# Nanobody design against a Tetrabaena socialis DM2 domain-containing protein

Target sequence: MRRSIWEQDTQCAISDQLADFLHISRGTRISRVAVTRLINEYIKARNLRDPQDRYKILPDKGLADLFGATTGVTFFNYQKFLTAHFLSRPTIFQSRTVDR

Starting nanobody (both chains are numbered sequentially): EVQLVESGGGLVQAGGSLRLSCAASGFTSNIWGTTWYRQAPGKEREWVAAIYLSGVTLYADSVKGRFTISRDNSKNTVYLQMNSLKPEDTAVYYCNVLQLRPGEPPADYWGQGTQVTVSS

A model of the two together, with the target as the first chain:
């Protein structure tokens, strides 16, 4: 299967809460695209979509704690609840040894 | 019954390679992620790498570019290819599997570990 460019997206610092939710080490950097893929798979694996409204997400406890919301979560809006978990990145100067 | 068996550890000289395996049995197709951890004597357990159902892979900075995590779904096995090994990679390596099921809390499972020793 062809891999998408999403795996090459900019890695971001993330909150401890998001790292714990993803079951990875705190301080690990990850792209928003990768996190979105992981959250979508979590939602599918936990069967968290409303059977009568396919756009509505019914968060379990872990996902609700992550979002800070238990109601009003949809496929169209859930990513905005993740924004606080992507920490602002400072401007980064590359070292004198680039890509080596 | 759910079981994880690590294998592939051993003694290797610095600069060498090893391939660890984490074979899972008793699982359904709802494994969300498989993670390798390691623990050296006198140190806290350290996260090494993860692979998720979606194909996303993540690595600790200390191993990025040297280690590769991969999955063979036909064998229900996750591999950790370890190249350019250093003495500081010496540790017991554990695999952990996170299983997600509808209507139940997430469950994780640990193997018993495999020893990797890198001589200088």
């Amino acid at each position: 299967m062809r891999r998408s460019i999403w795996e090459q997206d900019t890695q971001c610092a993330i909150s401890d809460q998001l790292a714990d939710f993803l079951h990875i080490s705190r301080g690990t950097r990850i792209s928003r695209v990768a996190v979105t893929r992981l959250i979508n798979e979590y939602i599918k694996a936990r069967n968290l979509r409303d059977p009568q409204d396919r756009y509505k997400i019914l968060p379990d406890k872990g996902l609700a704690d992550l979002f800070g919301a238990t109601t009003g979560v949809t496929f169209f809006n859930y990513q905005k609840f993740l924004t606080a978990h992507f920490l602002s990145r400072p401007t980064i100067f590359q070292s004198r040894t680039v890509d080596r | 019954e759910v079981q994880l068996v690590e294998s592939g550890g051993g003694l290797v000289q610095a600069g060498g390679s090893l391939r660890l395996s984490c074979a899972a049995s008793g699982f359904t197709s709802n494994i969300w992620g498989t993670t390798w951890y390691r623990q050296a004597p006198g140190k806290e357990r350290e996260w090494v790498a993860a692979i998720y159902l979606s194909g996303v892979t993540l690595y600790a900075d200390s191993v990025k570019g040297r280690f590769t995590i991969s999955r063979d779904n036909s064998k229900n096995t996750v591999y950790l290819q370890m190249n350019s090994l250093k003495p500081e990679d010496t540790a017991v390596y554990y695999c952990n599997v996170l299983q997600l099921r509808p209507g139940e809390p997430p469950a994780d499972y640990w193997g018993q570990g495999t020893q990797v020793t890198v001589s200088s």

All structures and binding outcomes here are computed predictions, not measurements.

## W32K, G103E and P105L

The nanobody's Trp32, in CDR1, rests against the target's Leu22, Leu38, Glu41 and Tyr42, while Gly103 and Pro105 in CDR3 only graze target Arg46. This variant is far less likely to bind, by the model, and the starting design remains the current lead. No reliable pose emerges. Putting a charge on a largely hydrophobic patch is a plausible cause, though the changes cannot be separated.

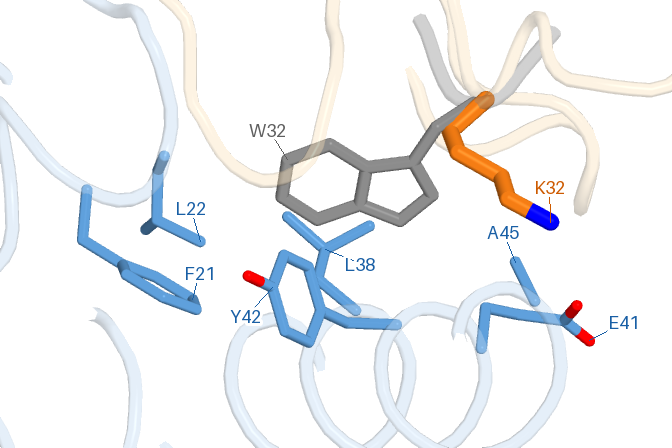
W32K overlaid on the earlier pose near target Leu22, Leu38, Glu41 and Tyr42, with the old side chain gray, the new one orange and target residues blue. Only one of the repeated predictions is pictured each time, with dashes for its possible hydrogen bonds; the text goes by what most predictions agree on, which may be fewer bonds.

## E104R

Glu104 in CDR3 hydrogen-bonds through its backbone to target Arg46. Arginine here is expected to enhance affinity, and the variant becomes the current lead. The same backbone bond persists, so the contacts do not explain the gain.

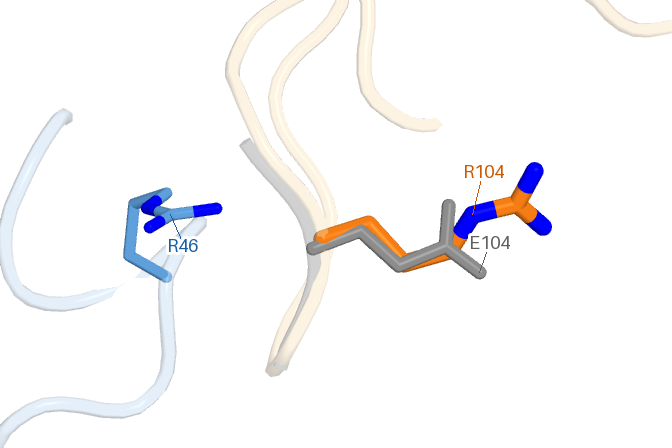
E104R beside target Arg46.

## N96H

Asn96, at the base of CDR3, has no stable contact with the target. The change is predicted to be neutral and is not kept. Histidine makes no lasting contact either, and the nanobody's Val56 slips off target Ala34 at no evident cost.

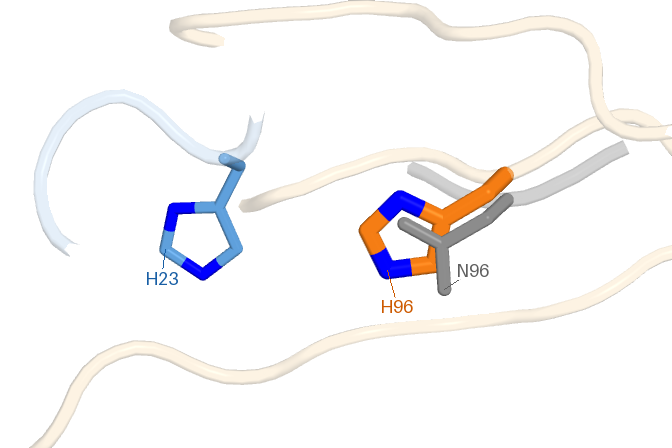
N96H with target His23.

## L53H, L100W and P102K

Leu53 in CDR2 brushes target Glu41. In CDR3, Leu100 lies against target Tyr42, Ala45 and Arg46, and Pro102 against Arg46 and Asn47. The variant is a much poorer predicted binder and is dropped. The model cannot place it with confidence. Tryptophan may crowd the helix, or lysine may loosen the loop while adding positive charge near Arg46.

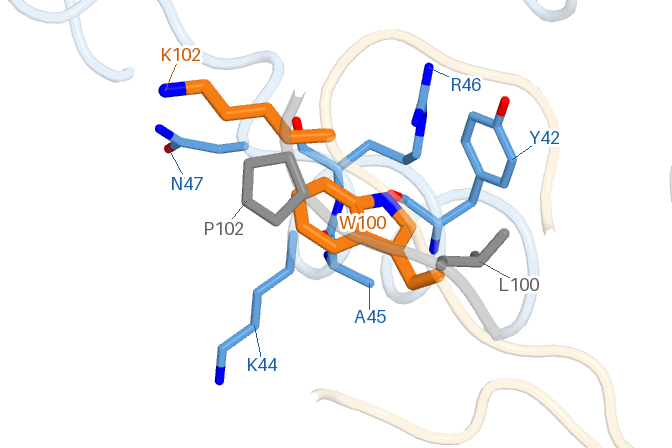
L100W and P102K overlaid on the earlier pose near target Tyr42, Ala45, Arg46 and Asn47.

## S54G, L98F and D108F

In the current lead, Ser54 of CDR2 hydrogen-bonds to target Glu41. Leu98 of CDR3 touches target His23, while Asp108 makes no stable contact. Together the changes are predicted to be severely damaging, and none is kept. With no dependable pose, a more flexible CDR2 and crowding by the phenylalanines remain possible causes.

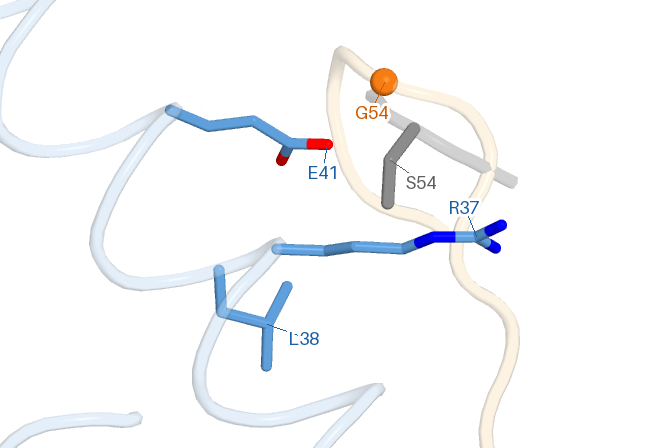
S54G near target Arg37, Leu38 and Glu41.

## W32F, L53K and S54A

Besides its packing, the nanobody's Trp32 now hydrogen-bonds to target Glu41 and the backbone of Leu38. In CDR2, Leu53 grazes Glu41 and Ser54 hydrogen-bonds to it. This variant is a better predicted binder and becomes the current lead.

Phe32 keeps an aromatic ring against target Leu38, Glu41 and Tyr42, Lys53 forms a salt bridge with Glu41, and Ala54 sits against Arg37. The charge pair may compensate for the lost hydrogen bonds, but no single change can take the credit.

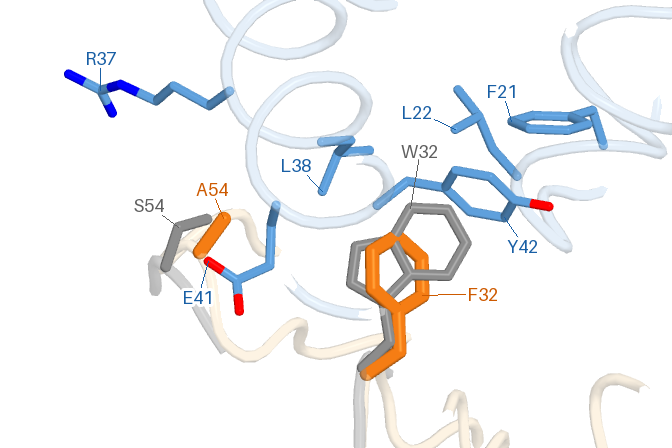
W32F and S54A among target Leu22, Arg37, Leu38, Glu41 and Tyr42.

## P102T

Pro102 in CDR3 nestles against target Arg46 and Asn47. Threonine is expected to reduce affinity, so proline stays. The new side chain only skims Ala45, Arg46 and Asn47, suggesting that the proline ring provides both a close fit and a useful restraint on the loop.

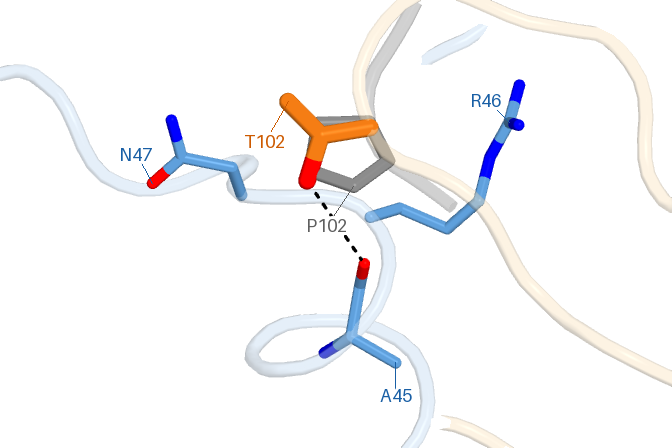
P102T near target Ala45, Arg46 and Asn47.

## P106E

Pro106, further along CDR3, has only a glancing contact with target Arg46. By the model, the glutamate variant is more likely to bind, and it becomes the current lead. Glu106 hydrogen-bonds to target His23, although the nanobody's Phe32 loses contact with Leu38. A carboxylate is a natural partner for histidine, which probably accounts for the gain.

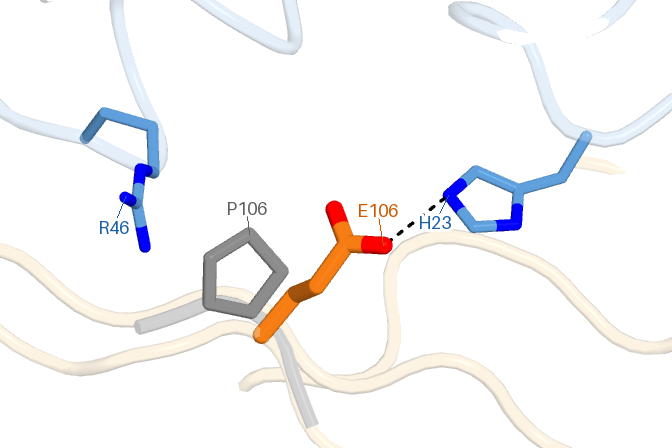
P106E with target His23 and Arg46.

## R101K

The backbone of Arg101 in CDR3 hydrogen-bonds to target Arg46. Lysine leaves predicted affinity about the same and is not adopted. The bond survives, as one might expect when a similar side chain sits on the same backbone.

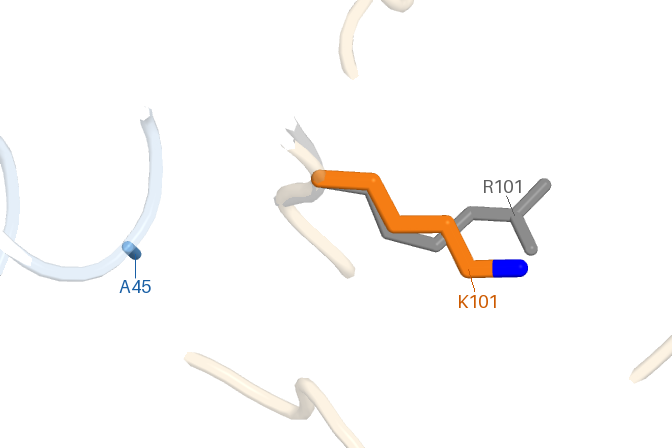
R101K near target Ala45.

## Y52F, P102H and P105W

Tyr52 in CDR2 hydrogen-bonds to the backbone of target Leu22 and contacts Ile24 and Leu38. In CDR3, Pro102 rests on target Arg46 and Asn47, and Pro105 grazes Arg46. The combination is expected to reduce affinity sharply and is set aside.

Phe52 keeps the packing without the hydrogen bond, Trp105 reaches target Tyr42, and His102 has no stable contact. The nanobody's Ala107 gains His23, but Trp47 loses Ile24, Leu100 loses Ala45, and Arg101 loses its bond to Arg46. Removing both prolines may reshape CDR3, consistent with the result for P102T.

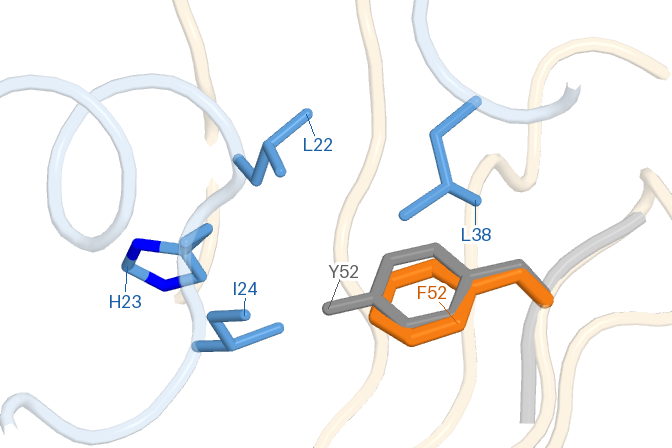
Y52F among target Leu22, His23, Ile24 and Leu38.

## Y52W

Here the nanobody's Tyr52, with its bond to target Leu22 and packing on Ile24 and Leu38, changes alone. Tryptophan is predicted to be tolerated without benefit, so the current lead stands. Trp52 keeps the packing but not the bond. The nanobody's Leu58 gains target Thr28, while the Lys53 salt bridge and Arg101 backbone bond disappear. Aromatic packing seems to matter more here than the hydroxyl.

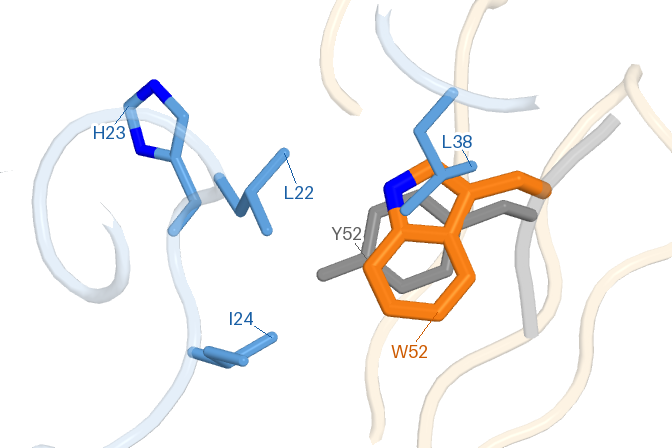
Y52W among target Leu22, His23, Ile24 and Leu38.

## L58W, L100Y and R101F

Leu58 in CDR2 meets target Ile24 and Ile30. In CDR3, Leu100 contacts target Tyr42 and Ala45, and the Arg101 backbone bonds to Arg46. The model makes this variant far less likely to bind, and it is discarded. No credible pose is found. The rings may be too bulky where leucines fit, though the responsible position is unknown.

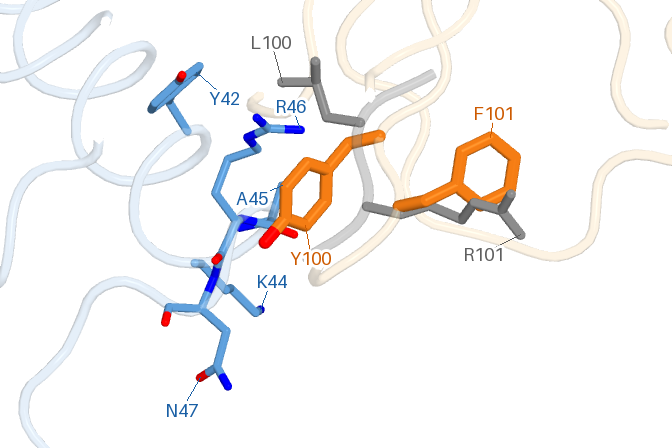
L100Y and R101F overlaid on the earlier pose near target Tyr42, Ala45, Arg46 and Asn47.

## F32P

Phe32 in CDR1 lies against target Glu41 and Tyr42. Proline is predicted to be highly damaging and is not kept. The model finds no settled pose, perhaps because proline removes the aromatic surface and also constrains the CDR1 backbone.

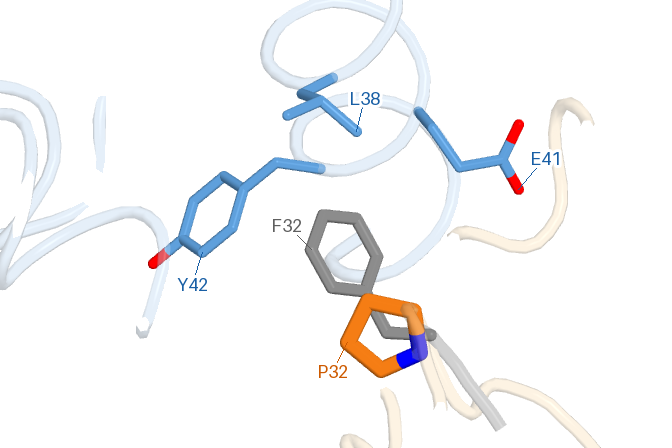
F32P overlaid on the earlier pose near target Leu38, Glu41 and Tyr42.

## E106M

Glu106 in CDR3 hydrogen-bonds to target His23. Methionine gives a far poorer predicted binder, so glutamate stays. Met106 packs against His23 and Tyr42, and the nanobody's Phe32 regains Leu38. The added packing apparently cannot replace the polar interaction, although the contacts do not fully explain so large a drop.

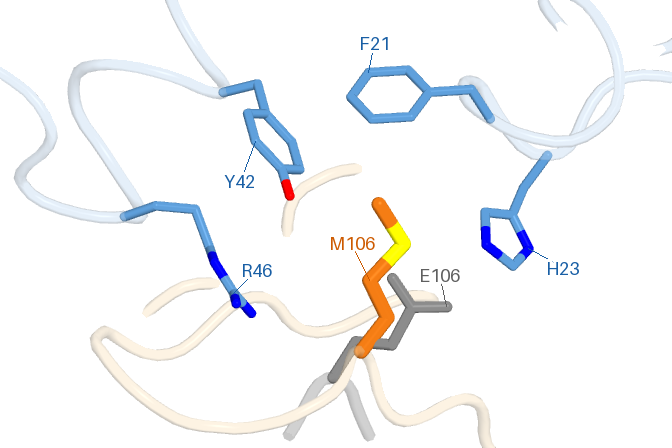
E106M among target Phe21, His23, Tyr42 and Arg46.

## F32K

The nanobody's Phe32, against target Glu41 and Tyr42, now becomes lysine. A large loss of affinity is expected, and the current lead is unchanged. No trustworthy pose results, despite the acidic Glu41 nearby. With the proline result, this suggests a need for an aromatic ring, and that W32K alone could explain the first variant's outcome.

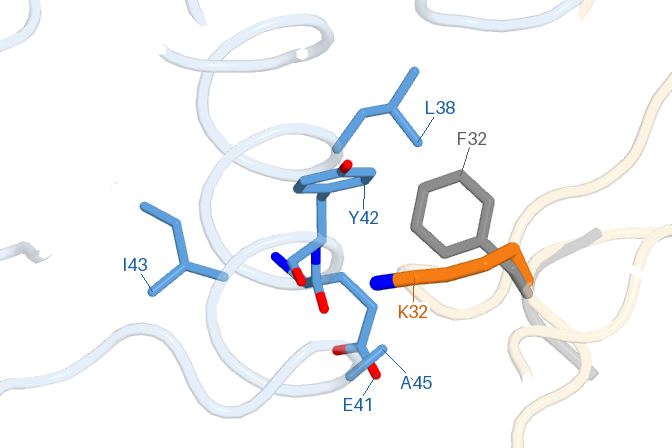
F32K overlaid on the earlier pose near target Leu38, Glu41 and Tyr42.

## G33A, Y52F and D108H

Gly33 in CDR1 and Asp108 in CDR3 have no stable target contacts, while Tyr52 in CDR2 bonds to target Leu22 and packs against Ile24 and Leu38. The combination is predicted to be advantageous and becomes the current lead.

His108 adds a contact with target His23, Phe52 retains the hydrophobic packing, and Ala33 still makes no contact but may stiffen CDR1. Their individual contributions are unresolved. Since Y52F fits here, the proline changes look the likelier cause of the earlier loss that included it.

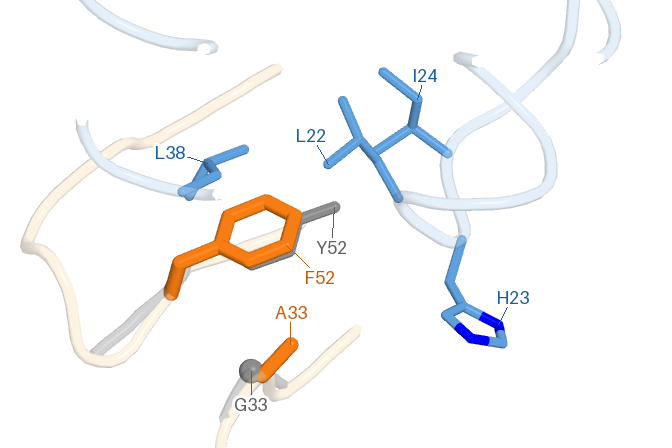
Y52F and G33A with target Leu22, His23, Ile24 and Leu38.

## L98H

Leu98 in CDR3 sits against target His23. With histidine, the variant is about as likely to bind, by the model, and leucine is retained. His98 keeps the contact while the nanobody's Glu106 loses its bond to His23, so that bond may be less critical in this setting.

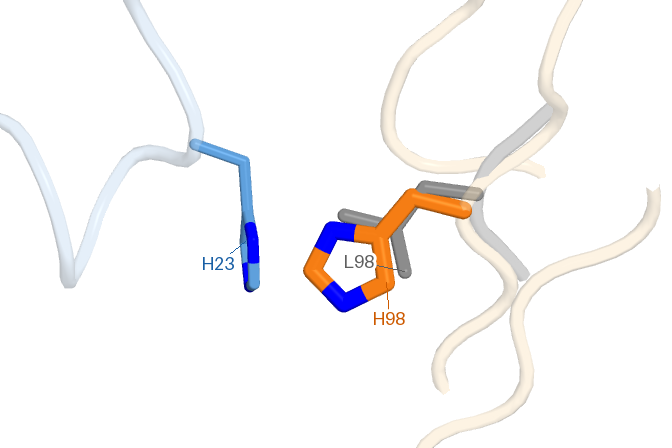
L98H beside target His23.

## The final design

The best design carries W32F, G33A, Y52F, L53K, S54A, E104R, P106E and D108H. It is a far better predicted binder than the starting nanobody, with a confidently modelled interface.

Final sequence: EVQLVESGGGLVQAGGSLRLSCAASGFTSNIFATTWYRQAPGKEREWVAAIFKAGVTLYADSVKGRFTISRDNSKNTVYLQMNSLKPEDTAVYYCNVLQLRPGRPEAHYWGQGTQVTVSS

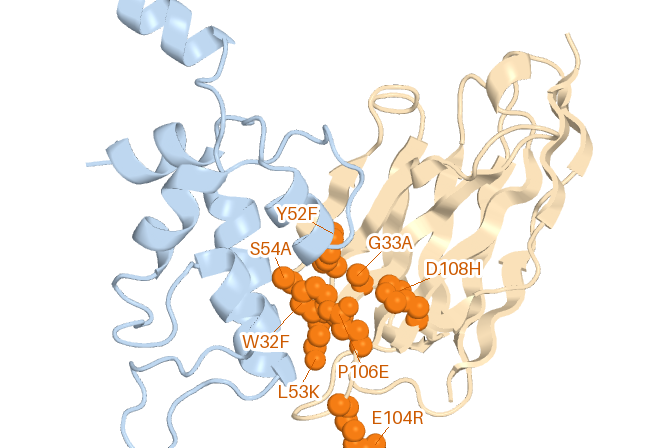
The final complex, with the target pale blue, the nanobody pale orange and the changed side chains as orange spheres.

## What this target wants from a binder

The predictions favor aromatic side chains at nanobody position 32, against the helix bearing target Glu41 and Tyr42, and at 52, against Ile24 and Leu38. Phenylalanine serves at both. The nanobody's Trp47, Val56 and Leu58 extend this hydrophobic surface across target Ile24, Ile30, Ala34 and Leu38. Lys53 opposite target Glu41 and a small Ala54 beside Arg37 are favored as part of a combination.

In CDR3, the model favors keeping Leu100 and Pro102 against the end of the helix, with backbone bonds from positions 101 and 104 to target Arg46. Arginine or lysine suits 101, and arginine is preferred to glutamate at 104. Around target His23, the preferred set is glutamate at 106, leucine or histidine at 98, and possibly histidine at 108.

The predictions argue against lysine or proline at nanobody position 32, methionine at 106, and replacing Pro102. Large aromatics at 58, 98 and 100 also warrant caution, though they appear only alongside other changes.